# Antibody contacts at a loop and helix of a mycobacterial DUF1508 protein

The site on this DUF1508 domain-containing protein from Mycobacterium poses a mixed chemical problem. A glycine-rich turn offers mostly backbone atoms and an exposed phenylalanine, while nearby surfaces interleave hydrophobic side chains with arginines. An antibody must cover the nonpolar parts without leaving buried polar groups unpaired.

Target sequence: MEIQLMRASEASPRFWNVDDGKGRRWTVRSTGFGGHVILNSRGQVVSTSGATGRRILAAVRQITVR

Starting antibody Fv, heavy and light variable domains: VH: QVQLVQSGAEVKKPGSSVKVSCKASGGTYDINAISWVRQAPGQGLEWMGWINRDLDRQNYAQKFQGRVIITADESSNTAYMELNSLKSEDTAVYYCAKNVFTTIIVGGRIVLEEETIWGQGTMVTVSS VL: DIVLTQTPLSLPVSLGDQASISCRSSQSLVDNFGETGLHWYLQKPGQSPKLLIYKVSNRASGVPDRFSGSGSGTDFTLKISRVEAEDLGVYFCSQDIYHTPVTFGAGTKLELK

Numbering runs sequentially along each chain shown, not by a standard antibody scheme. All structures and binding effects described here are computed predictions, not experimental measurements.

In the starting model, both chains surround target Phe33. Heavy CDR-H2 meets target His36 and the adjacent helix, CDR-H3 reaches toward target Val45, and light CDR-L1 lies against target Phe15 and Arg29. Each step mutates the current lead, initially this design, and is compared with it.

## CDR-H2 and target His36

Step 1 introduces heavy D30N/N52D, and predicted affinity falls. Heavy Asn52 hydrogen-bonds to target His36 and the Gly34 backbone, whereas Asp52 keeps only the histidine bond. Aspartate lacks the amide hydrogens that can donate to a backbone carbonyl, a plausible cause, although marginal heavy residue 30 also changes. Heavy Trp50 loses contact with target Phe33 as well.

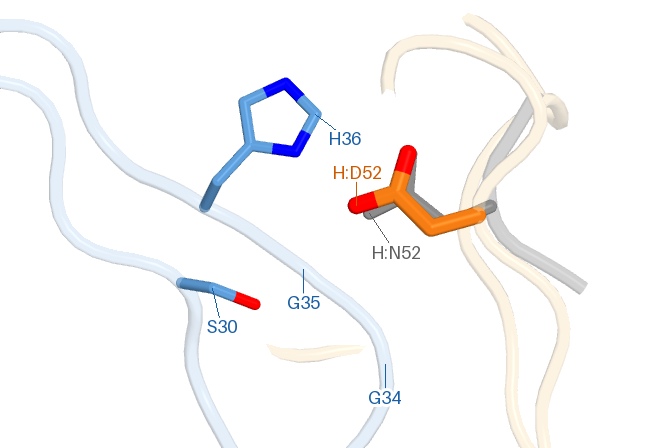
Heavy N52D near target Ser30, Gly34, Gly35 and His36, with the old side chain in gray, the new one in orange and target residues in blue. Throughout, dashed lines are the polar contacts of just the one model drawn; only those that persist from model to model count as bonds in the text.

In step 2, heavy N52L/D54N/F101I gives a large predicted loss. No reliable complex emerges, so only the old contacts can be read. Leucine cannot make the hydrogen bonds of heavy Asn52, asparagine removes the charge of heavy Asp54 beside target His36, and isoleucine replaces the heavy Phe101 ring resting on target Thr31 and Val37. Any of these could contribute.

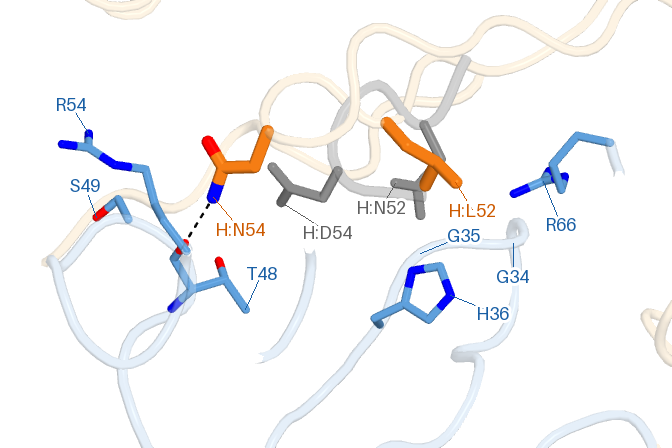
Heavy N52L/D54N with target residues including Gly34, Gly35, His36 and Arg54.

Step 3 combines heavy N52H/T103L with light N32V, and the modelled interaction gets much weaker. The antibody cannot be placed with confidence. Histidine may be too bulky for the bonding geometry of heavy Asn52, but heavy Thr103 also gives up the hydroxyl available to the target Val45 backbone. Light Asn32 only grazes target Pro13 beforehand.

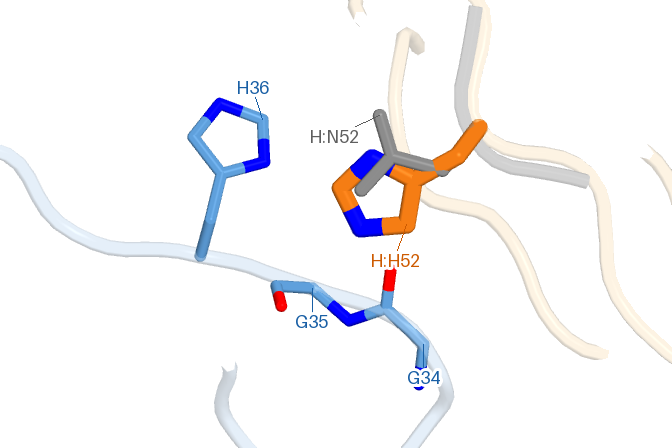
Heavy N52H, superimposed on the earlier design's pose, beside target Gly34, Gly35 and His36.

## The pocket around target Phe33

With heavy T116S in step 4, predicted affinity drops. This CDR-H3 threonine lies against target Phe33, and serine, a methyl group smaller, makes no lasting contact. Light Val102 also leaves the ring, and heavy Asn99 loses its bond to the target Gly32 backbone. The methyl appears to help keep the pocket snug.

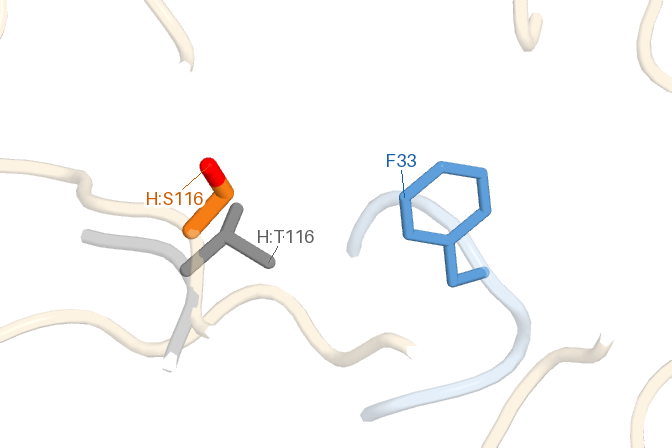
Heavy T116S next to target Phe33.

Step 5 tests heavy S35R/D54E, for a steep fall in predicted affinity. The binding orientation becomes uncertain. Heavy Ser35, in CDR-H1, touches target Phe33 and bonds to its backbone, and a long, charged arginine probably cannot fit there. Lengthening heavy Asp54 could also disturb its fit against target His36 and Leu57.

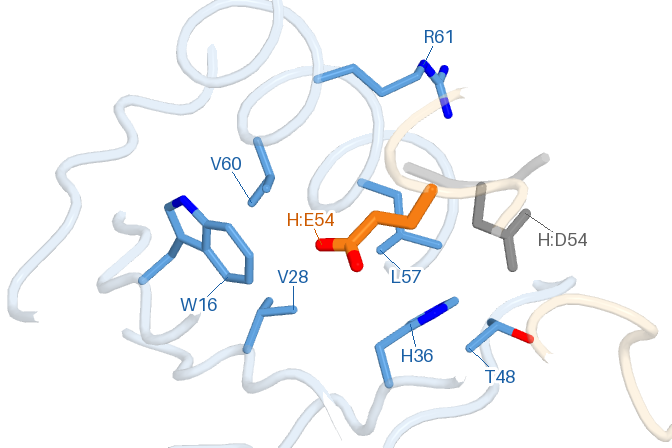
Heavy D54E, overlaid on the earlier design's pose, among target residues including His36, Leu57, Val60 and Arg61.

Heavy A33G/S35F, in step 6, greatly weakens the modelled interaction. Again there is no dependable structure. Phenylalanine at heavy position 35 would likely compete for the space that target Phe33 occupies, while glycine removes the methyl with which heavy Ala33 brushes target Gly34 and Gly35. Neither effect is isolated, and the starting design remains the current lead.

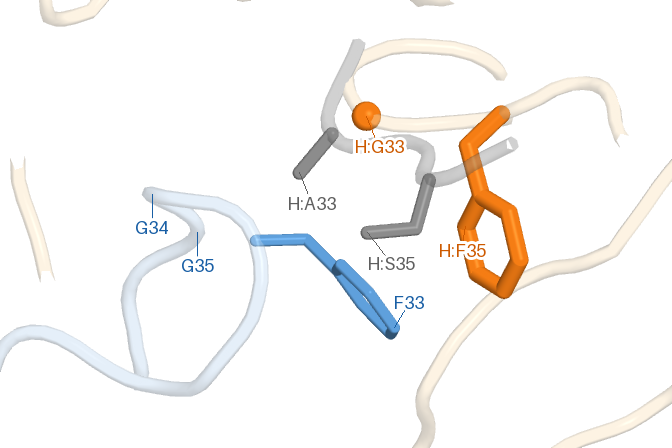
Heavy A33G/S35F beside target Phe33, Gly34 and Gly35.

## CDR-H3 and neighboring loops

Step 7 makes heavy L112V, and predicted affinity rises. Leucine only skims target Leu39 and Val45, whereas valine settles against Val45. The shorter, beta-branched side chain seems to match this hydrophobic patch better. The variant becomes the current lead.

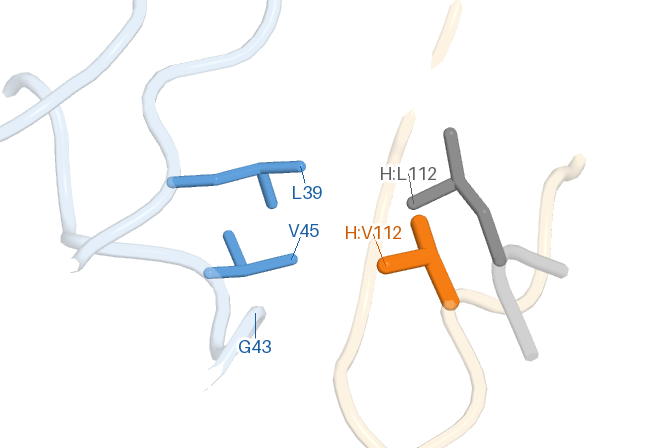
Heavy L112V near target Leu39, Gly43 and Val45.

In step 8, heavy D56G/T103D brings a predicted gain. Heavy Asp103 retains the threonine's contact with target Gln44 and its bond to the Val45 backbone, and now also packs against Val45. A carboxylate is a good acceptor for an exposed backbone NH. In CDR-H2, heavy Gly56 trades the aspartate's contact with target Arg61 for a glancing approach to Arg61, Thr64 and Val65, perhaps letting the loop relax against the helix. The contributions cannot be separated, and both mutations are carried forward.

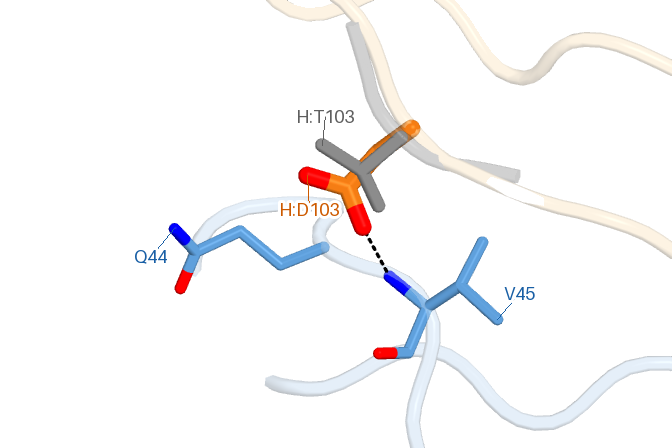
Heavy T103D alongside target Gln44 and Val45.

Step 9 pairs heavy N99V with light I97V/T100S, leaving predicted affinity about the same. Heavy Val99 still contacts target Phe33 but lacks the asparagine's bond to the Gly32 backbone, and heavy Ser35 loses its backbone bond too. Neither mutated light residue holds a stable contact, though light His99 newly engages target Arg14 and Ser30. These shifts may cancel out, and the mutations are not kept.

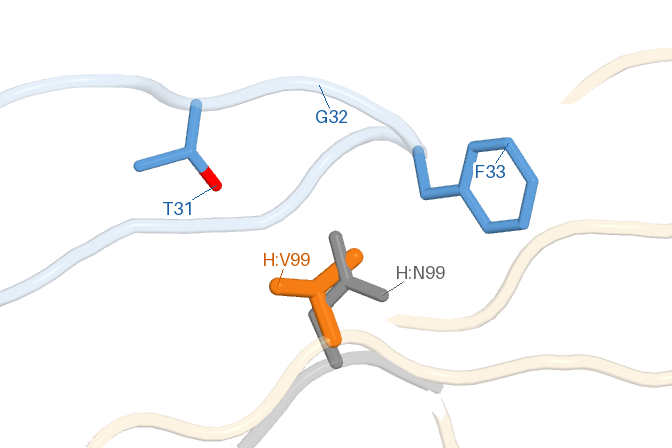
Heavy N99V by target Thr31, Gly32 and Phe33.

For heavy E114L in step 10, the result is a predicted loss. Neither side chain makes sustained contact with the target, so direct contacts do not explain it. Light Phe33 does lose its packing against target Arg29, hinting at an indirect effect through loop shape or charge.

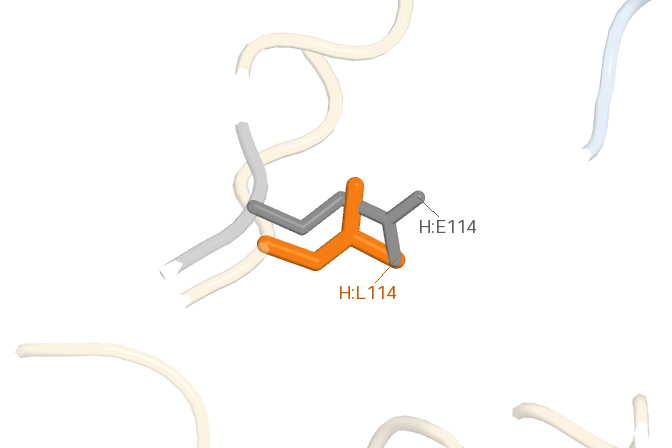
Heavy E114L, with no target residue close enough to be drawn.

## The flanking contacts and pocket wall

Step 11 introduces heavy R53L/T116S, and predicted affinity falls sharply. No trustworthy placement is found. Heavy T116S is already unfavorable alone, and the larger loss here suggests an added cost from replacing heavy Arg53. That CDR-H2 residue scarcely reaches target Arg61, so its role may be structural.

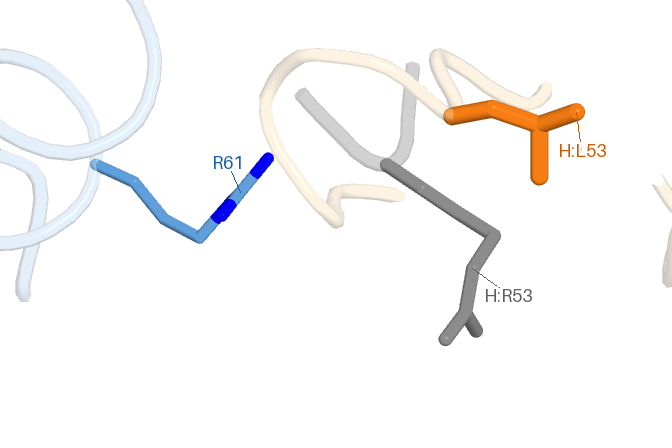
Heavy R53L near target Arg61.

In step 12, heavy Y29F/G56D/I110T weakens the modelled interaction. Heavy Phe29 loses the tyrosine's faint contact with target Thr48, and heavy Thr110 rests on target Gln44 as isoleucine does. Restored heavy Asp56 contacts target Arg61 again, but neighboring heavy Leu55 loses a backbone hydrogen bond to target Thr64. Heavy Ser35 also loses its bond to the target Phe33 backbone, so no single cause stands out.

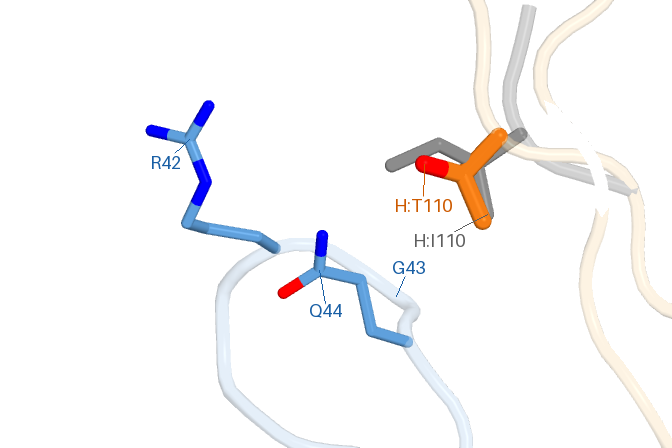
Heavy I110T beside target Arg42, Gly43 and Gln44.

Step 13 joins heavy D103I to light N32Q, producing a large predicted loss. The complex is too uncertain to show new contacts. Isoleucine cannot replace the side-chain bond from heavy Asp103 to the target Val45 backbone, echoing the leucine in step 3. Both steps also alter light Asn32, here at the fringe of target Pro13 and Arg14, so the cause remains ambiguous.

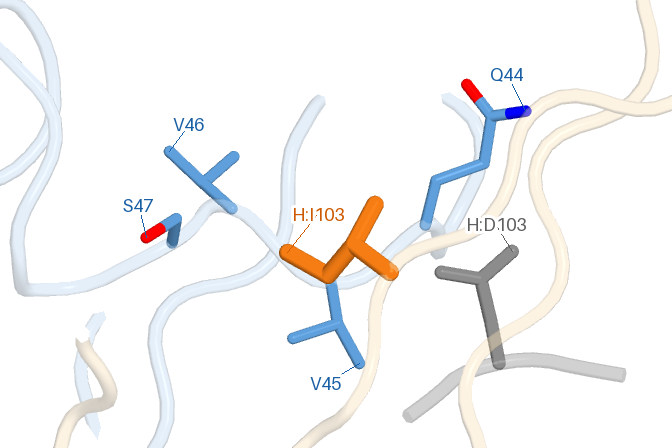
Heavy D103I, placed on the earlier design's pose, with target Gln44, Val45, Val46 and Ser47.

With heavy W50T/I110L in step 14, the modelled interaction becomes far weaker. Heavy Trp50, in CDR-H2, covers target Phe33 and Gly34, while threonine reaches only Gly34. Heavy Leu110 preserves the contact with target Gln44, making the loss of an aromatic pocket wall the likelier explanation.

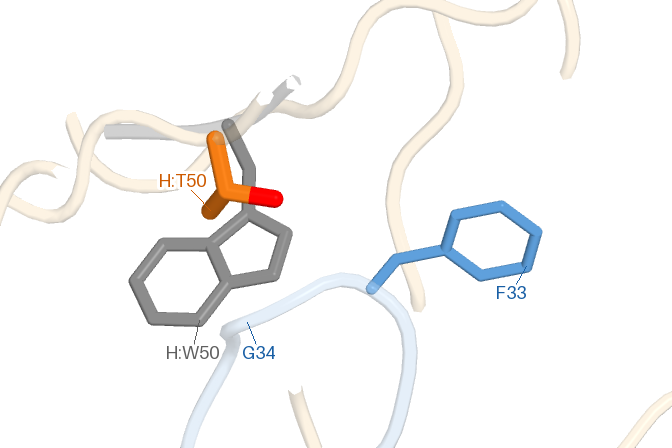
Heavy W50T next to target Phe33 and Gly34.

Step 15 tests heavy G56D/T102Y/I110P, and predicted affinity declines. Heavy Pro110 still meets target Gln44, heavy Tyr102 is as marginal to target Val45 as threonine, and heavy Asp56 merely brushes target Arg61. As in step 12, the bond from heavy Leu55 to target Thr64 disappears. This fits a preference for glycine at heavy position 56, although both steps also replace heavy Ile110.

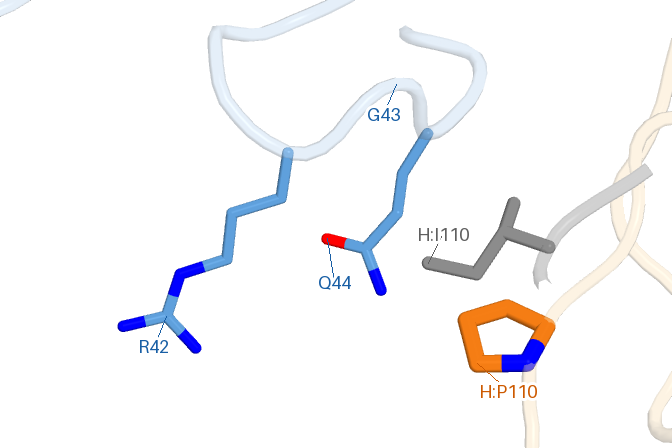
Heavy I110P near target Arg42, Gly43 and Gln44.

## The central turn and CDR-L1

In step 16, heavy Y29F/A33S/N99V makes the modelled interaction stronger. Heavy Phe29 lies clear of the target, and heavy Ser33, like alanine, makes only slight contact near target Gly34 and His36. Heavy Val99 stays on target Phe33 but gives up the bond to the Gly32 backbone, which heavy Trp50 now bonds to instead. Heavy Trp47 joins the pocket as heavy Trp118 leaves it, heavy Phe101 reaches target His36, and heavy Ser35 loses its backbone bond.

The gain plausibly reflects this repacking. Heavy N99V and Y29F each appear earlier without a predicted gain, so the benefit may depend on Ser33 or on the combination. All three mutations enter the current lead.

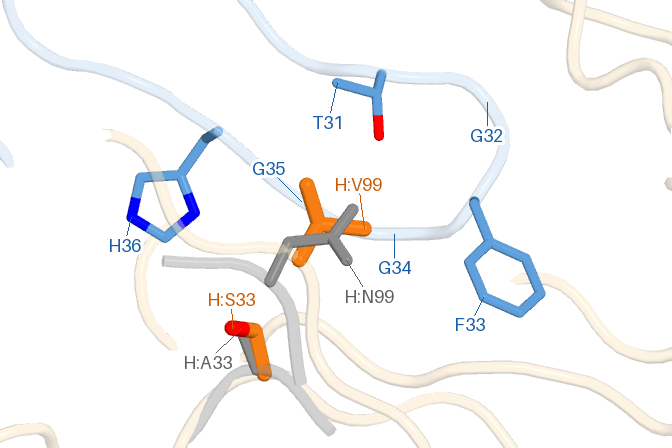
Heavy A33S/N99V along the target segment from Thr31 to His36.

Step 17 combines heavy S33A/V112L with light F33Y, and predicted affinity falls. Light Tyr33 adds hydrogen bonds to target Ser12 and the backbone of Pro13, Arg14 and Phe15, but loses the packing on Arg29. Heavy Leu112 contacts target Leu39 in place of Val45. With alanine back at heavy position 33, again only grazing the turn, heavy Val37 and Trp47 leave target Phe33 and heavy Trp50 loses its Gly32 bond. The reversions may outweigh the new bonds, but tyrosine is not tested alone.

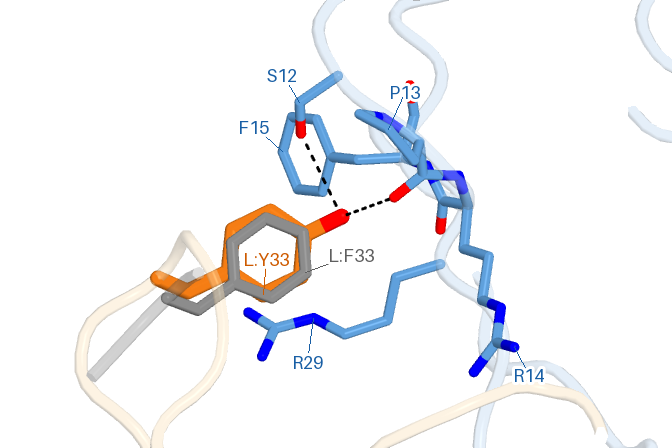
Light F33Y among target Ser12, Pro13, Arg14, Phe15 and Arg29.

## The complete interface

The best design comes from step 16 and carries heavy Y29F/A33S/D56G/N99V/T103D/L112V, with the light chain unchanged. Its predicted affinity is far above that of the start, and its interface is modelled with confidence.

Final sequence: VH: QVQLVQSGAEVKKPGSSVKVSCKASGGTFDINSISWVRQAPGQGLEWMGWINRDLGRQNYAQKFQGRVIITADESSNTAYMELNSLKSEDTAVYYCAKVVFTDIIVGGRIVVEEETIWGQGTMVTVSS VL: DIVLTQTPLSLPVSLGDQASISCRSSQSLVDNFGETGLHWYLQKPGQSPKLLIYKVSNRASGVPDRFSGSGSGTDFTLKISRVEAEDLGVYFCSQDIYHTPVTFGAGTKLELK

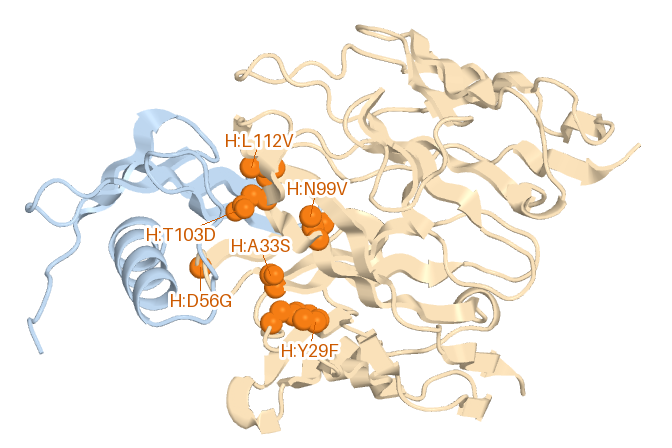
The final complex, with the target in pale blue, the antibody in pale orange and side chains that differ from the start as orange spheres.

The predictions favor a close-fitting, largely nonpolar pocket for target Phe33. It needs the aromatic wall of heavy Trp50 and the methyl of heavy Thr116, accommodates heavy Val99 alongside Ser33, and appears to require a small residue at heavy position 35. Beside it, the models favor short polar side chains, heavy Asn52 and Asp54, for the target Gly34 backbone and His36, with heavy Phe101 covering target Thr31 and Val37.

At target Val45, the preferred arrangement is a hydrogen-bonding residue such as heavy Asp103 and a compact valine at heavy position 112. Glycine appears to suit heavy position 56 beside the helix. Acidic residues pair with the outlying arginines: heavy Glu74 with target Arg54, light Asp31 with target Arg14, and light Glu35 with target Arg29, though none of these pairs is tested by mutation.

The predictions argue against crowding the pocket, trimming its walls, or replacing the polar side chains at heavy positions 52 and 103 with hydrophobic ones. They also favor keeping heavy Glu114 and probably Arg53, despite how little either touches the target.